Q: A phenylalanine sits among the strands that form the binding site on this target, an SRPBCC family protein from Haloarculaceae.

The target sequence is MGRSITGGSSVRHIDSRPLLEDPIVIVLDDSIAIDATPADIAAFVANLDANYTLLSDDHIHFASLTGDPTTEGATFCQFEYFRERIVGGRYLVESVDPERRYVFAVTGPRSLLGGRLEFSIEPTADGVVLTERLELGYSVPLVSAVVDRLVGIAFADTIDALRAHQREGLENFRTAIETGTATLDP

The starting 68-residue minibinder is MSEEDRKDLLEVIKEVEELIEKYKDKPEEYPDMLFEILMAIIKNAKNDKEKFKEQLEVAKSLVKKKLG

Modelled complex:
């Protein structure tokens, strides 16, 4: 039961809060099989400064602010064009299980929607299955049920667009690795 | 470039130079400076992807020139 505790994370008391998983308004979860190793996926993530724009024509820029995206406690920002708006923000590398799981949490001020992005890597006989879990919403439990209903009604078309964007990103992730276009430098 | 784009670029240059001055003696806070620069560009470029890319390259040049 290894714990990844690196530098000043606000989650240092995780064990004292077993009842509190952050409330999640919307979860978008999708998977893709890739002819690659877990190390290849980790290298892709470590080189996001080169690889981020391979995931979509709408991806504009990725910048590491401290450390790199495979190091717990590191920070980065990323920006993309989504539905005629530039969206993006500052992220914390909240949790890393090397070559298995990377969790990025949105930090700092933003609109009403919070966020976490999780990549999970499962080795298989023929490669890996990469799962992307996108978590959007407030983290206040008592308000979440009402917000869930309002967000689901108000943003139905946006949620459909996000699912399509997520699928496109996973397909481009696979293509970039399998065609040798991705930067996989150690 | 258009007159509007040139005016917007000059505004970004002014803001970036102010941020560089704010942070010049605080190298441990350069990650915060970089984030503030990126946010200033986002605010100015709004939803214009090509303007964002152009202004970002100018900002990178200014930081390199003034902070080495």
């Amino acid at each position: 039961m290894g714990r990844s505790i690196t530098g000043g994370s606000s989650v240092r008391h995780i064990d004292s809060r077993p009842l509190l998983e952050d409330p999640i308004v919307i979860v978008l979860d999708d998977s893709i099989a890739i002819d690659a190793t877990p190390a290849d996926i980790a290298a892709f993530v470590a080189n996001l400064d080169a690889n981020y724009t391979l995931l979509s024509d709408d991806h504009i820029h990725f910048a590491s602010l401290t450390g790199d995206p495979t190091t717990e406690g590191a920070t980065f920002c990323q920006f993309e064009y989504f539905r005629e708006r530039i969206v993006g923000g500052r992220y914390l590398v909240e949790s890393v299980d090397p070559e298995r799981r990377y969790v990025f949490a949105v930090t700092g001020p933003r609109s009403l929607l919070g966020g976490r992005l999780e990549f999970s890597i499962e080795p298989t006989a023929d490669g890996v299955v990469l799962t992307e879990r996108l978590e959007l919403g407030y983290s206040v439990p008592l308000v979440s049920a009402v917000v869930d209903r309002l967000v689901g009604i108000a943003f139905a078309d946006t949620i459909d667009a996000l699912r399509a964007h997520q699928r496109e990103g996973l397909e481009n992730f696979r293509t970039a690795i399998e065609t040798g276009t991705a930067t996989l430098d150690p | 470039m258009s007159e509007e784009d040139r005016k917007d670029l000059l505004e970004v240059i002014k803001e970036v130079e102010e941020l560089i001055e704010k942070y010049k003696d605080k190298p441990e806070e350069y990650p915060d400076m970089l984030f503030e620069i990126l946010m200033a560009i986002i605010k100015n470029a709004k939803n214009d992807k090509e303007k964002f890319k152009e202004q970002l390259e100018v900002a990178k040049s200014l930081v390199k020139k003034k902070l080495g």

How do they meet?

A: Nothing here is measured in a lab: structures and outcomes are both computed predictions. That phenylalanine, target F79, lies against L38, M39 and I42 of the binder's second helix. The following loop and third helix reach target I86, Y81 and H61.

Q: Do P31I and N47Y improve binding?

A: No, predicted binding is worse. Binder P31 in helix 2 originally rests on target L65 and T66, while loop residue N47 hydrogen-bonds to the backbone of target E84 and I86. The variant cannot be placed reliably, so its contacts offer no explanation.

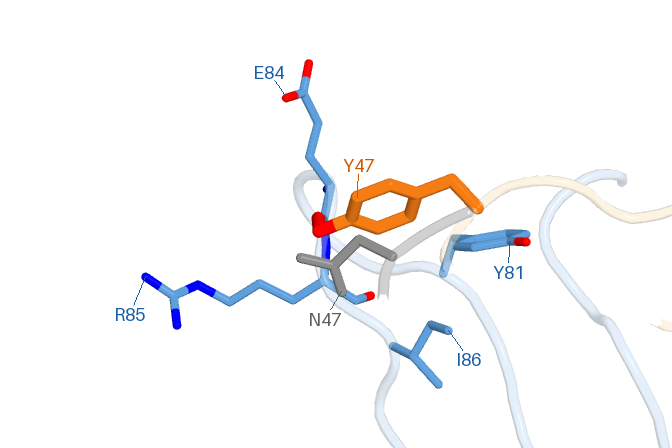
N47Y near target E84 and I86, with the old side chain gray, the new one orange and target residues blue. Each close-up shows one of several predicted models, with close polar atoms joined by dashes; some don't hold up in repeat predictions, and the text doesn't count them.

Q: Do L10E and N47Y do anything to binding at all?

A: Yes, they are predicted to strengthen it, and both carry forward. Binder Y47 keeps the bond to target E84, loses that to I86, lies against Y81 and E84, and bonds to Y81 through its own backbone. Binder I42 also gains target I60. Position 10 in helix 1 has no steady contact either way. N47Y fares differently with different partners, so it cannot take sole credit.

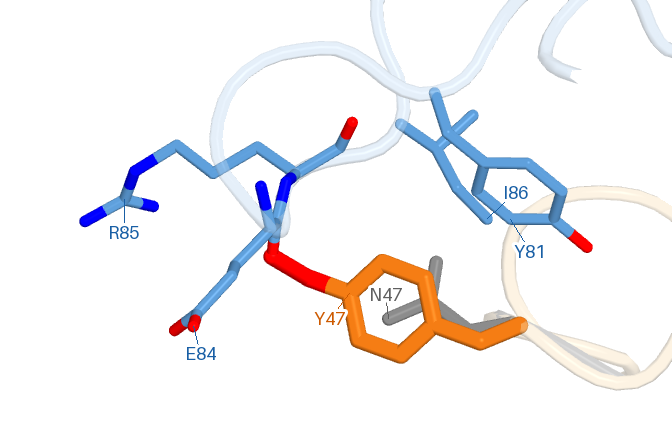
N47Y near target Y81 and E84, with the old binder overlaid on the new pose.

Q: Do F35W and M39F leave affinity intact?

A: No, predicted affinity drops. Both helix 2 residues touch target F79 beforehand, and F35 also meets C77, G89, R90 and R110. Larger rings may crowd this patch, but the new arrangement is uncertain.

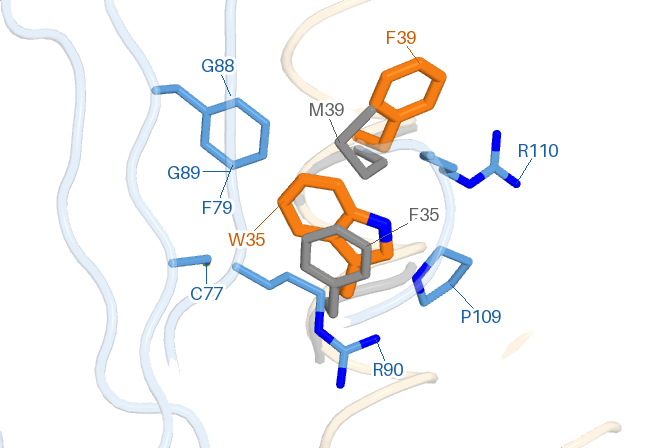
F35W and M39F near target C77, F79 and R90.

Q: Do L34N and I42L weaken or strengthen the grip?

A: They greatly weaken the predicted grip. In helix 2, L34 covers target L65, and I42 meets target I60, F79 and I86. No dependable pose emerges; lost hydrophobic surface or altered branching could be responsible.

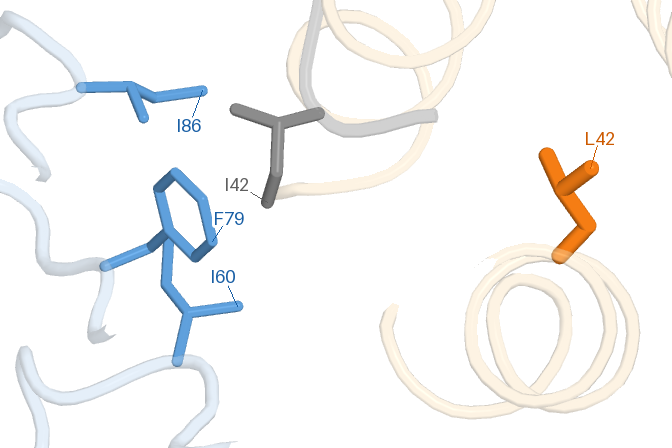
I42L overlaid on the earlier pose, near target I60, F79 and I86.

Q: Would K46D and Y47F help or hurt the interaction?

A: Hurt, according to the prediction. In the binder's loop, K46 only grazes target Y81 and I86, while Y47 engages Y81 and E84. The mutations reverse a charge near acidic E84 and remove a hydroxyl. Either might matter, though the variant's placement is unresolved.

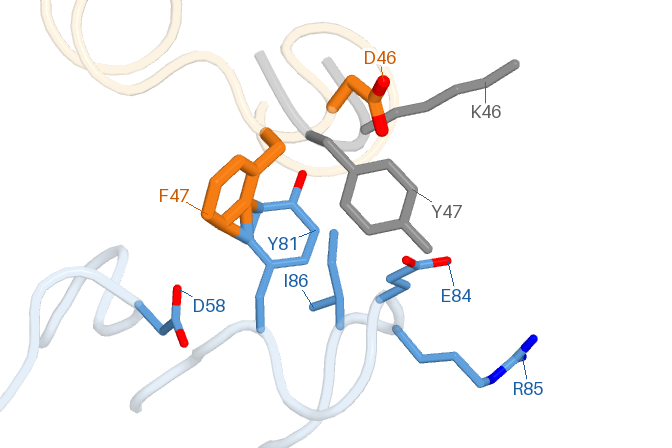
K46D and Y47F near target Y81, E84 and I86.

Q: Could I42M and D48S give a tighter hold?

A: Yes, a far tighter predicted hold, making this the best design so far. Binder M42 keeps target F79 and I86 and trades I60 for V87 and G88, perhaps because its longer, flexible chain follows the strand. Loop position 48 goes from brushing target Y81 to brushing I86. Binder L38 gains target C77, K46 makes a backbone-to-backbone hydrogen bond with target I86, and K49 forms a salt bridge with target D58, although Y47 stops packing against Y81. Neither mutation's share is isolated.

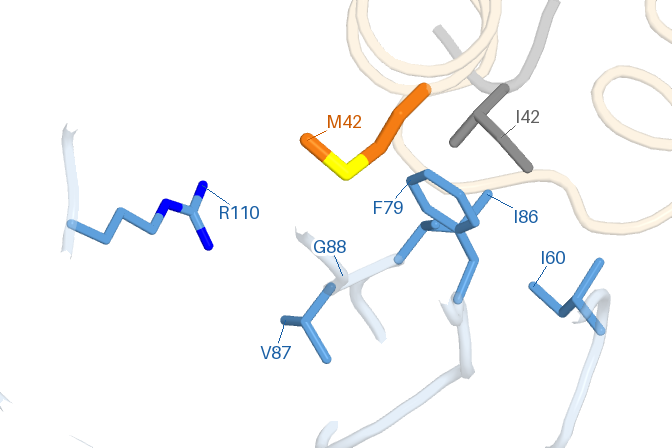
I42M near target F79, I86, V87 and G88.

Q: Do P31M and M42K improve binding?

A: No, modelled binding is far worse, and the pose changes. Binder position 31 moves from target L65 and T66 to G89 and R90. K42 leaves target F79, V87 and G88 for Y81 and the E84 backbone, keeping I86. A charge probably suits methionine's hydrophobic seat poorly.

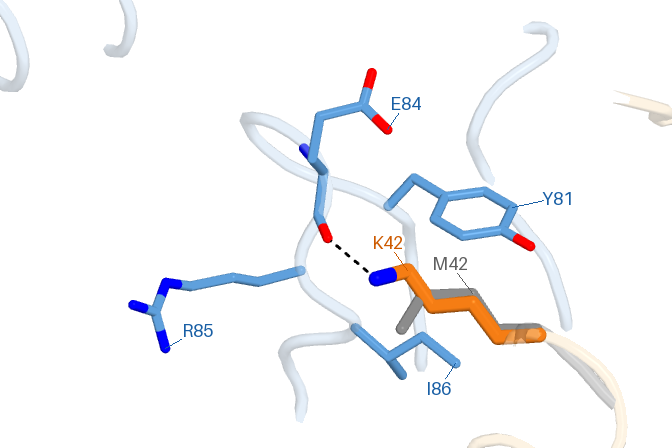
M42K near target Y81, E84 and I86, with the old binder overlaid on the new pose.

Q: Do Y47E and K49Y affect binding at all?

A: Yes, they sharply weaken predicted binding. Binder Y47 by now leans on target R85. K49 in helix 3 bonds to the backbone of target D57, pairs with D58 and lies along I60 and Y81. Tyrosine cannot supply that salt bridge, but without a trustworthy pose the cause stays open.

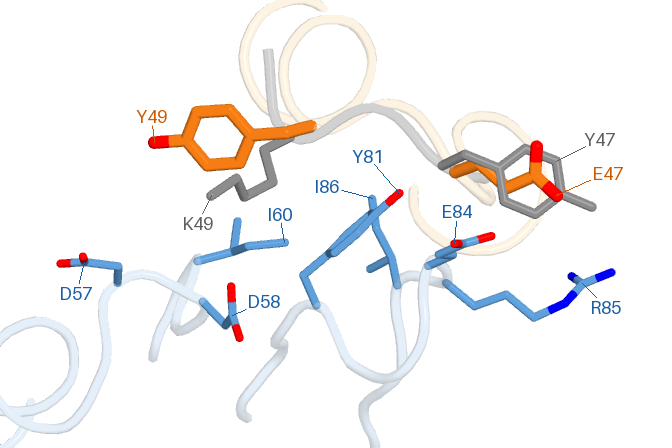
Y47E and K49Y near target D57, D58, Y81 and R85.

Q: Does affinity survive A45V and F52W?

A: No, computed affinity falls steeply. In helix 3, W52 keeps phenylalanine's contacts with target I60, H61 and F79 but loses I86. Position 45 in helix 2 skims target Y81 instead of I86. Binder L38 loses target C77, and M42 loses V87 and G88, suggesting that added bulk displaces helix 2.

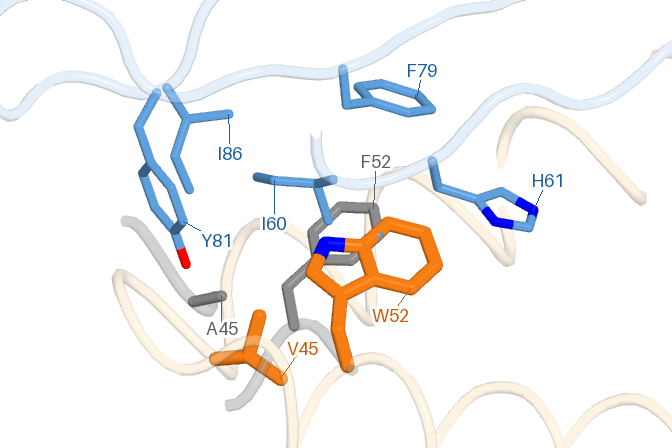
A45V and F52W near target I60, H61, F79 and I86.

Q: Is the grip weaker or stronger with L34F and A45I?

A: Much weaker, as modelled. Binder F34 adds target A63 to L65, and I45 settles against target I60, where alanine only brushes I86. Binder F35 and Y47 gain contacts too. Yet L38 again loses target C77, and M42 loses V87 and G88. This trial and the previous one both enlarge position 45, hinting that it needs to stay small.

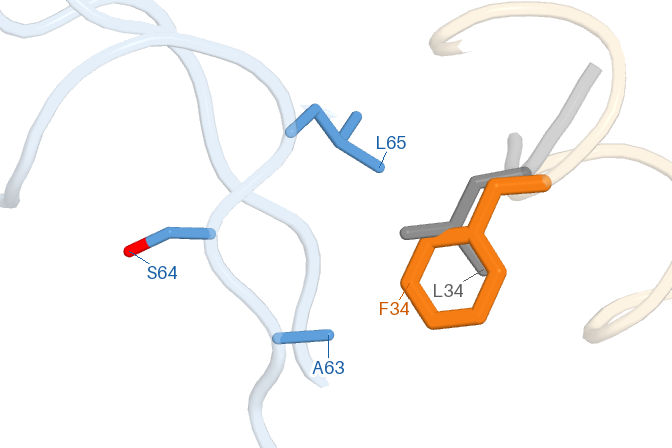
L34F near target A63, S64 and L65.

Q: Would F35W and M42I help or hurt?

A: They are predicted to hurt badly. Binder F35 now sits against target L65, C77 and R90, while M42 reaches V87 and G88. The variant has no reliable placement. Tryptophan may be oversized, or isoleucine may lack methionine's reach.

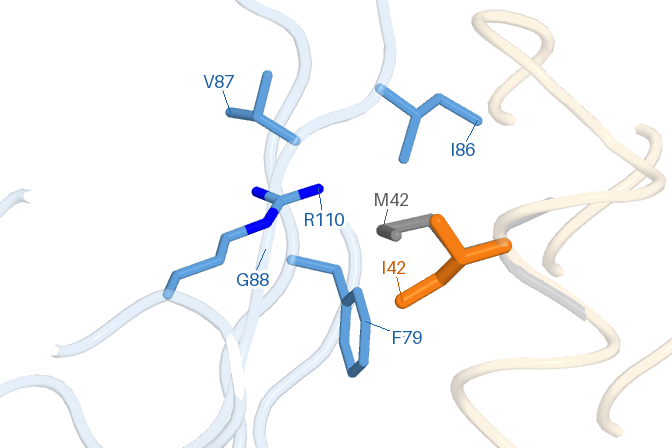
M42I overlaid on the earlier pose, near target F79, I86, V87 and G88.

Q: Could P31W and L38Y tighten the hold?

A: No, the expected hold is far looser. Binder W31 keeps target L65 and T66 and adds a bond to the L65 backbone. Y38 extends beyond target C77 and F79 to H61 and A63. Meanwhile binder F35 loses L65 and F52 loses H61, so the larger rings may be displacing their neighbours.

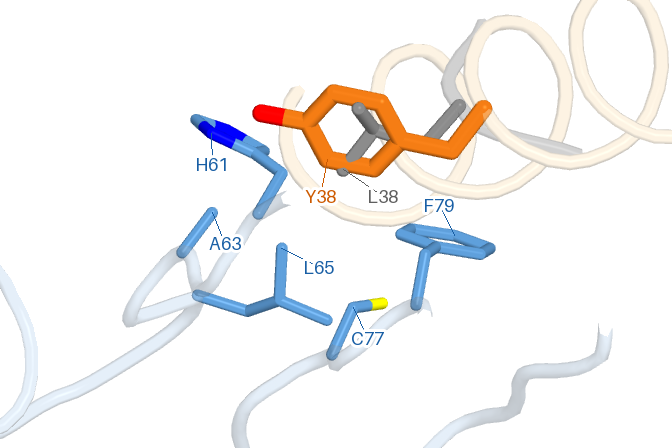
L38Y near target H61, A63, C77 and F79.

Q: Is binding improved by F35Q and K49F?

A: No, it is predicted to be far worse. The binder gives up the ring against target L65, C77 and R90 and the charge facing D58. Either loss is a plausible cause, but the new contacts cannot be established.

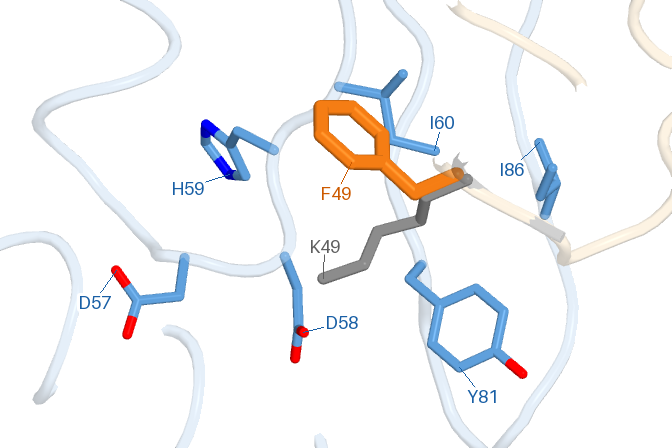
K49F overlaid on the earlier pose, near target D57, D58 and Y81.

Q: Do D32M and L56E do anything to binding?

A: Yes, they greatly weaken it in the prediction. D32 in helix 2 forms a salt bridge with target R90, which methionine cannot replace. L56 in helix 3 rests on target H61, where glutamate would offer less hydrophobic surface. The pose is too uncertain to separate these explanations.

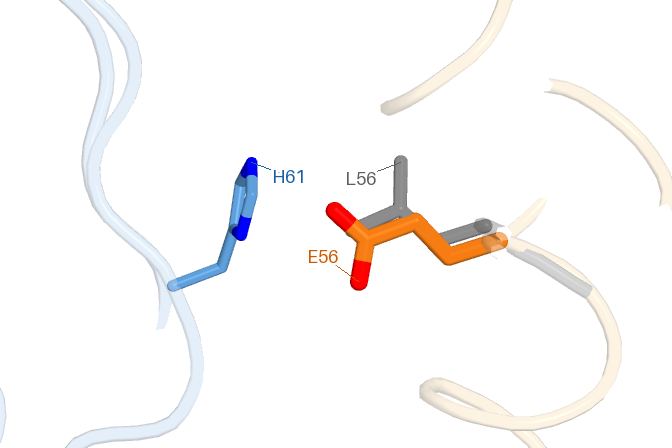
L56E near target H61.

Q: Do P31N and Y47Q leave affinity intact?

A: No, expected affinity drops sharply. Polar amides replace the binder's proline against target L65 and T66 and its tyrosine against R85. Packing may suffer, though there is no credible pose to check.

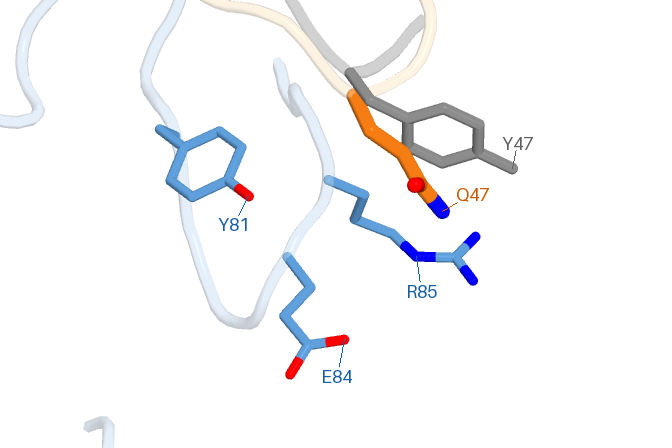
Y47Q near target Y81, E84 and R85.

Q: Do A45S and Y47N weaken or strengthen the grip?

A: They strengthen the predicted grip, and both are kept. Binder S45 stays small and, like alanine, just skims target I86. N47, the starting residue restored, keeps target R85 and bonds to the I86 backbone, while binder K46 loses its bond there. The short amide may suit that strand, though serine could also contribute.

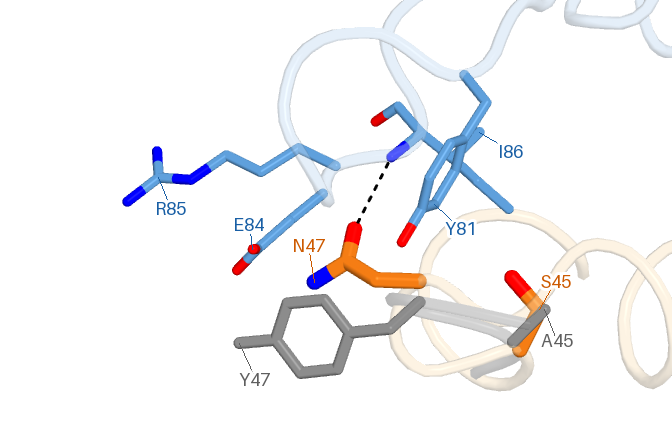
A45S and Y47N near target R85 and I86.

Q: Would L38K and F52N help or hurt?

A: Hurt greatly, as computed. Binder K38 keeps target C77 and F79, adds A63 and bonds to H61. N52 merely grazes target I60, giving up phenylalanine's packing against I60, H61, F79 and I86. Binder M42 shifts from target I86 toward I60 and H61, and the contacts of L34 with L65 and N47 with R85 disappear. The new contacts apparently cannot repay the disrupted hydrophobic centre.

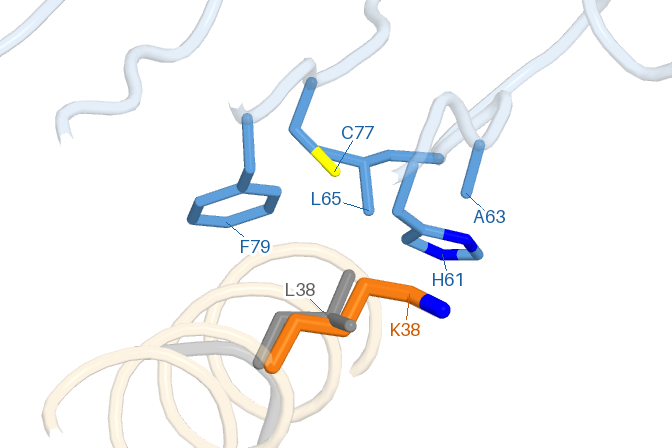
L38K near target H61, A63, C77 and F79.

Q: Could L34K and K60E give a tighter hold?

A: Yes, the modelled hold is tighter, and both carry forward. Binder K34 preserves leucine's contact with target L65 and adds a hydrogen bond to the S64 backbone. Lysine's carbon chain and polar tip plausibly suit this edge. Binder position 60 in helix 3 has no steady contact before or after, but an indirect contribution remains possible.

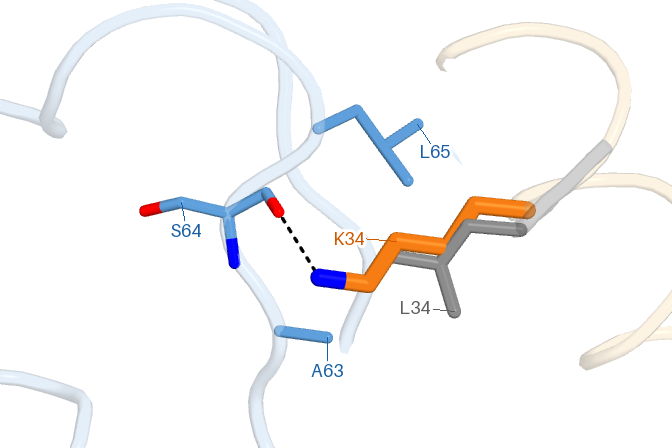
L34K near target A63, S64 and L65.

Q: Which design is best overall?

A: The one carrying L10E, L34K, I42M, A45S, D48S and K60E. Its interface is confidently modelled, and its predicted binding is far better than at the start.

Its sequence is MSEEDRKDLEEVIKEVEELIEKYKDKPEEYPDMKFEILMAIMKNSKNSKEKFKEQLEVAESLVKKKLG

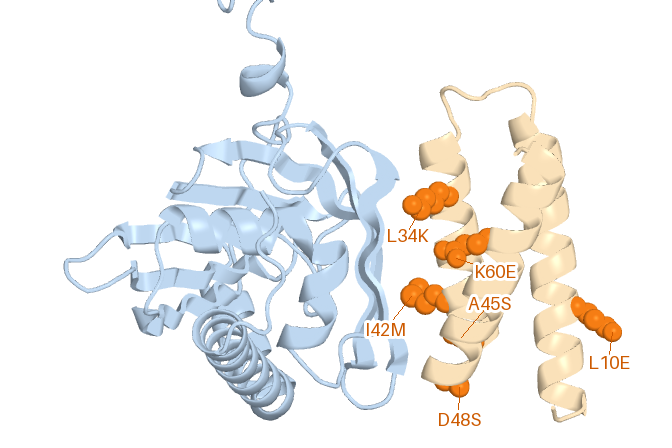
The final complex, with the target pale blue, the binder pale orange and side chains that differ from the start as orange spheres.

Q: What does this target want from a binder?

A: The predictions favor a hydrophobic centre of binder L38, M39, M42 and F52 around target F79, with flexible M42 reaching I86 and V87. Beside it, binder P31 and F35 cover target L65, and L56 meets H61.

At the edges they favor polar partners: acidic D32 for target R90, K34 for the target's S64 backbone, N47 for its I86 backbone, and K49 along its I60 and Y81. Binder position 45 does best small.

They disfavor larger rings at binder positions 35, 38, 39 and 52, charges in the centre, and replacing P31, even when contacts are gained. Because the mutations come in pairs, each single-position preference remains an inference.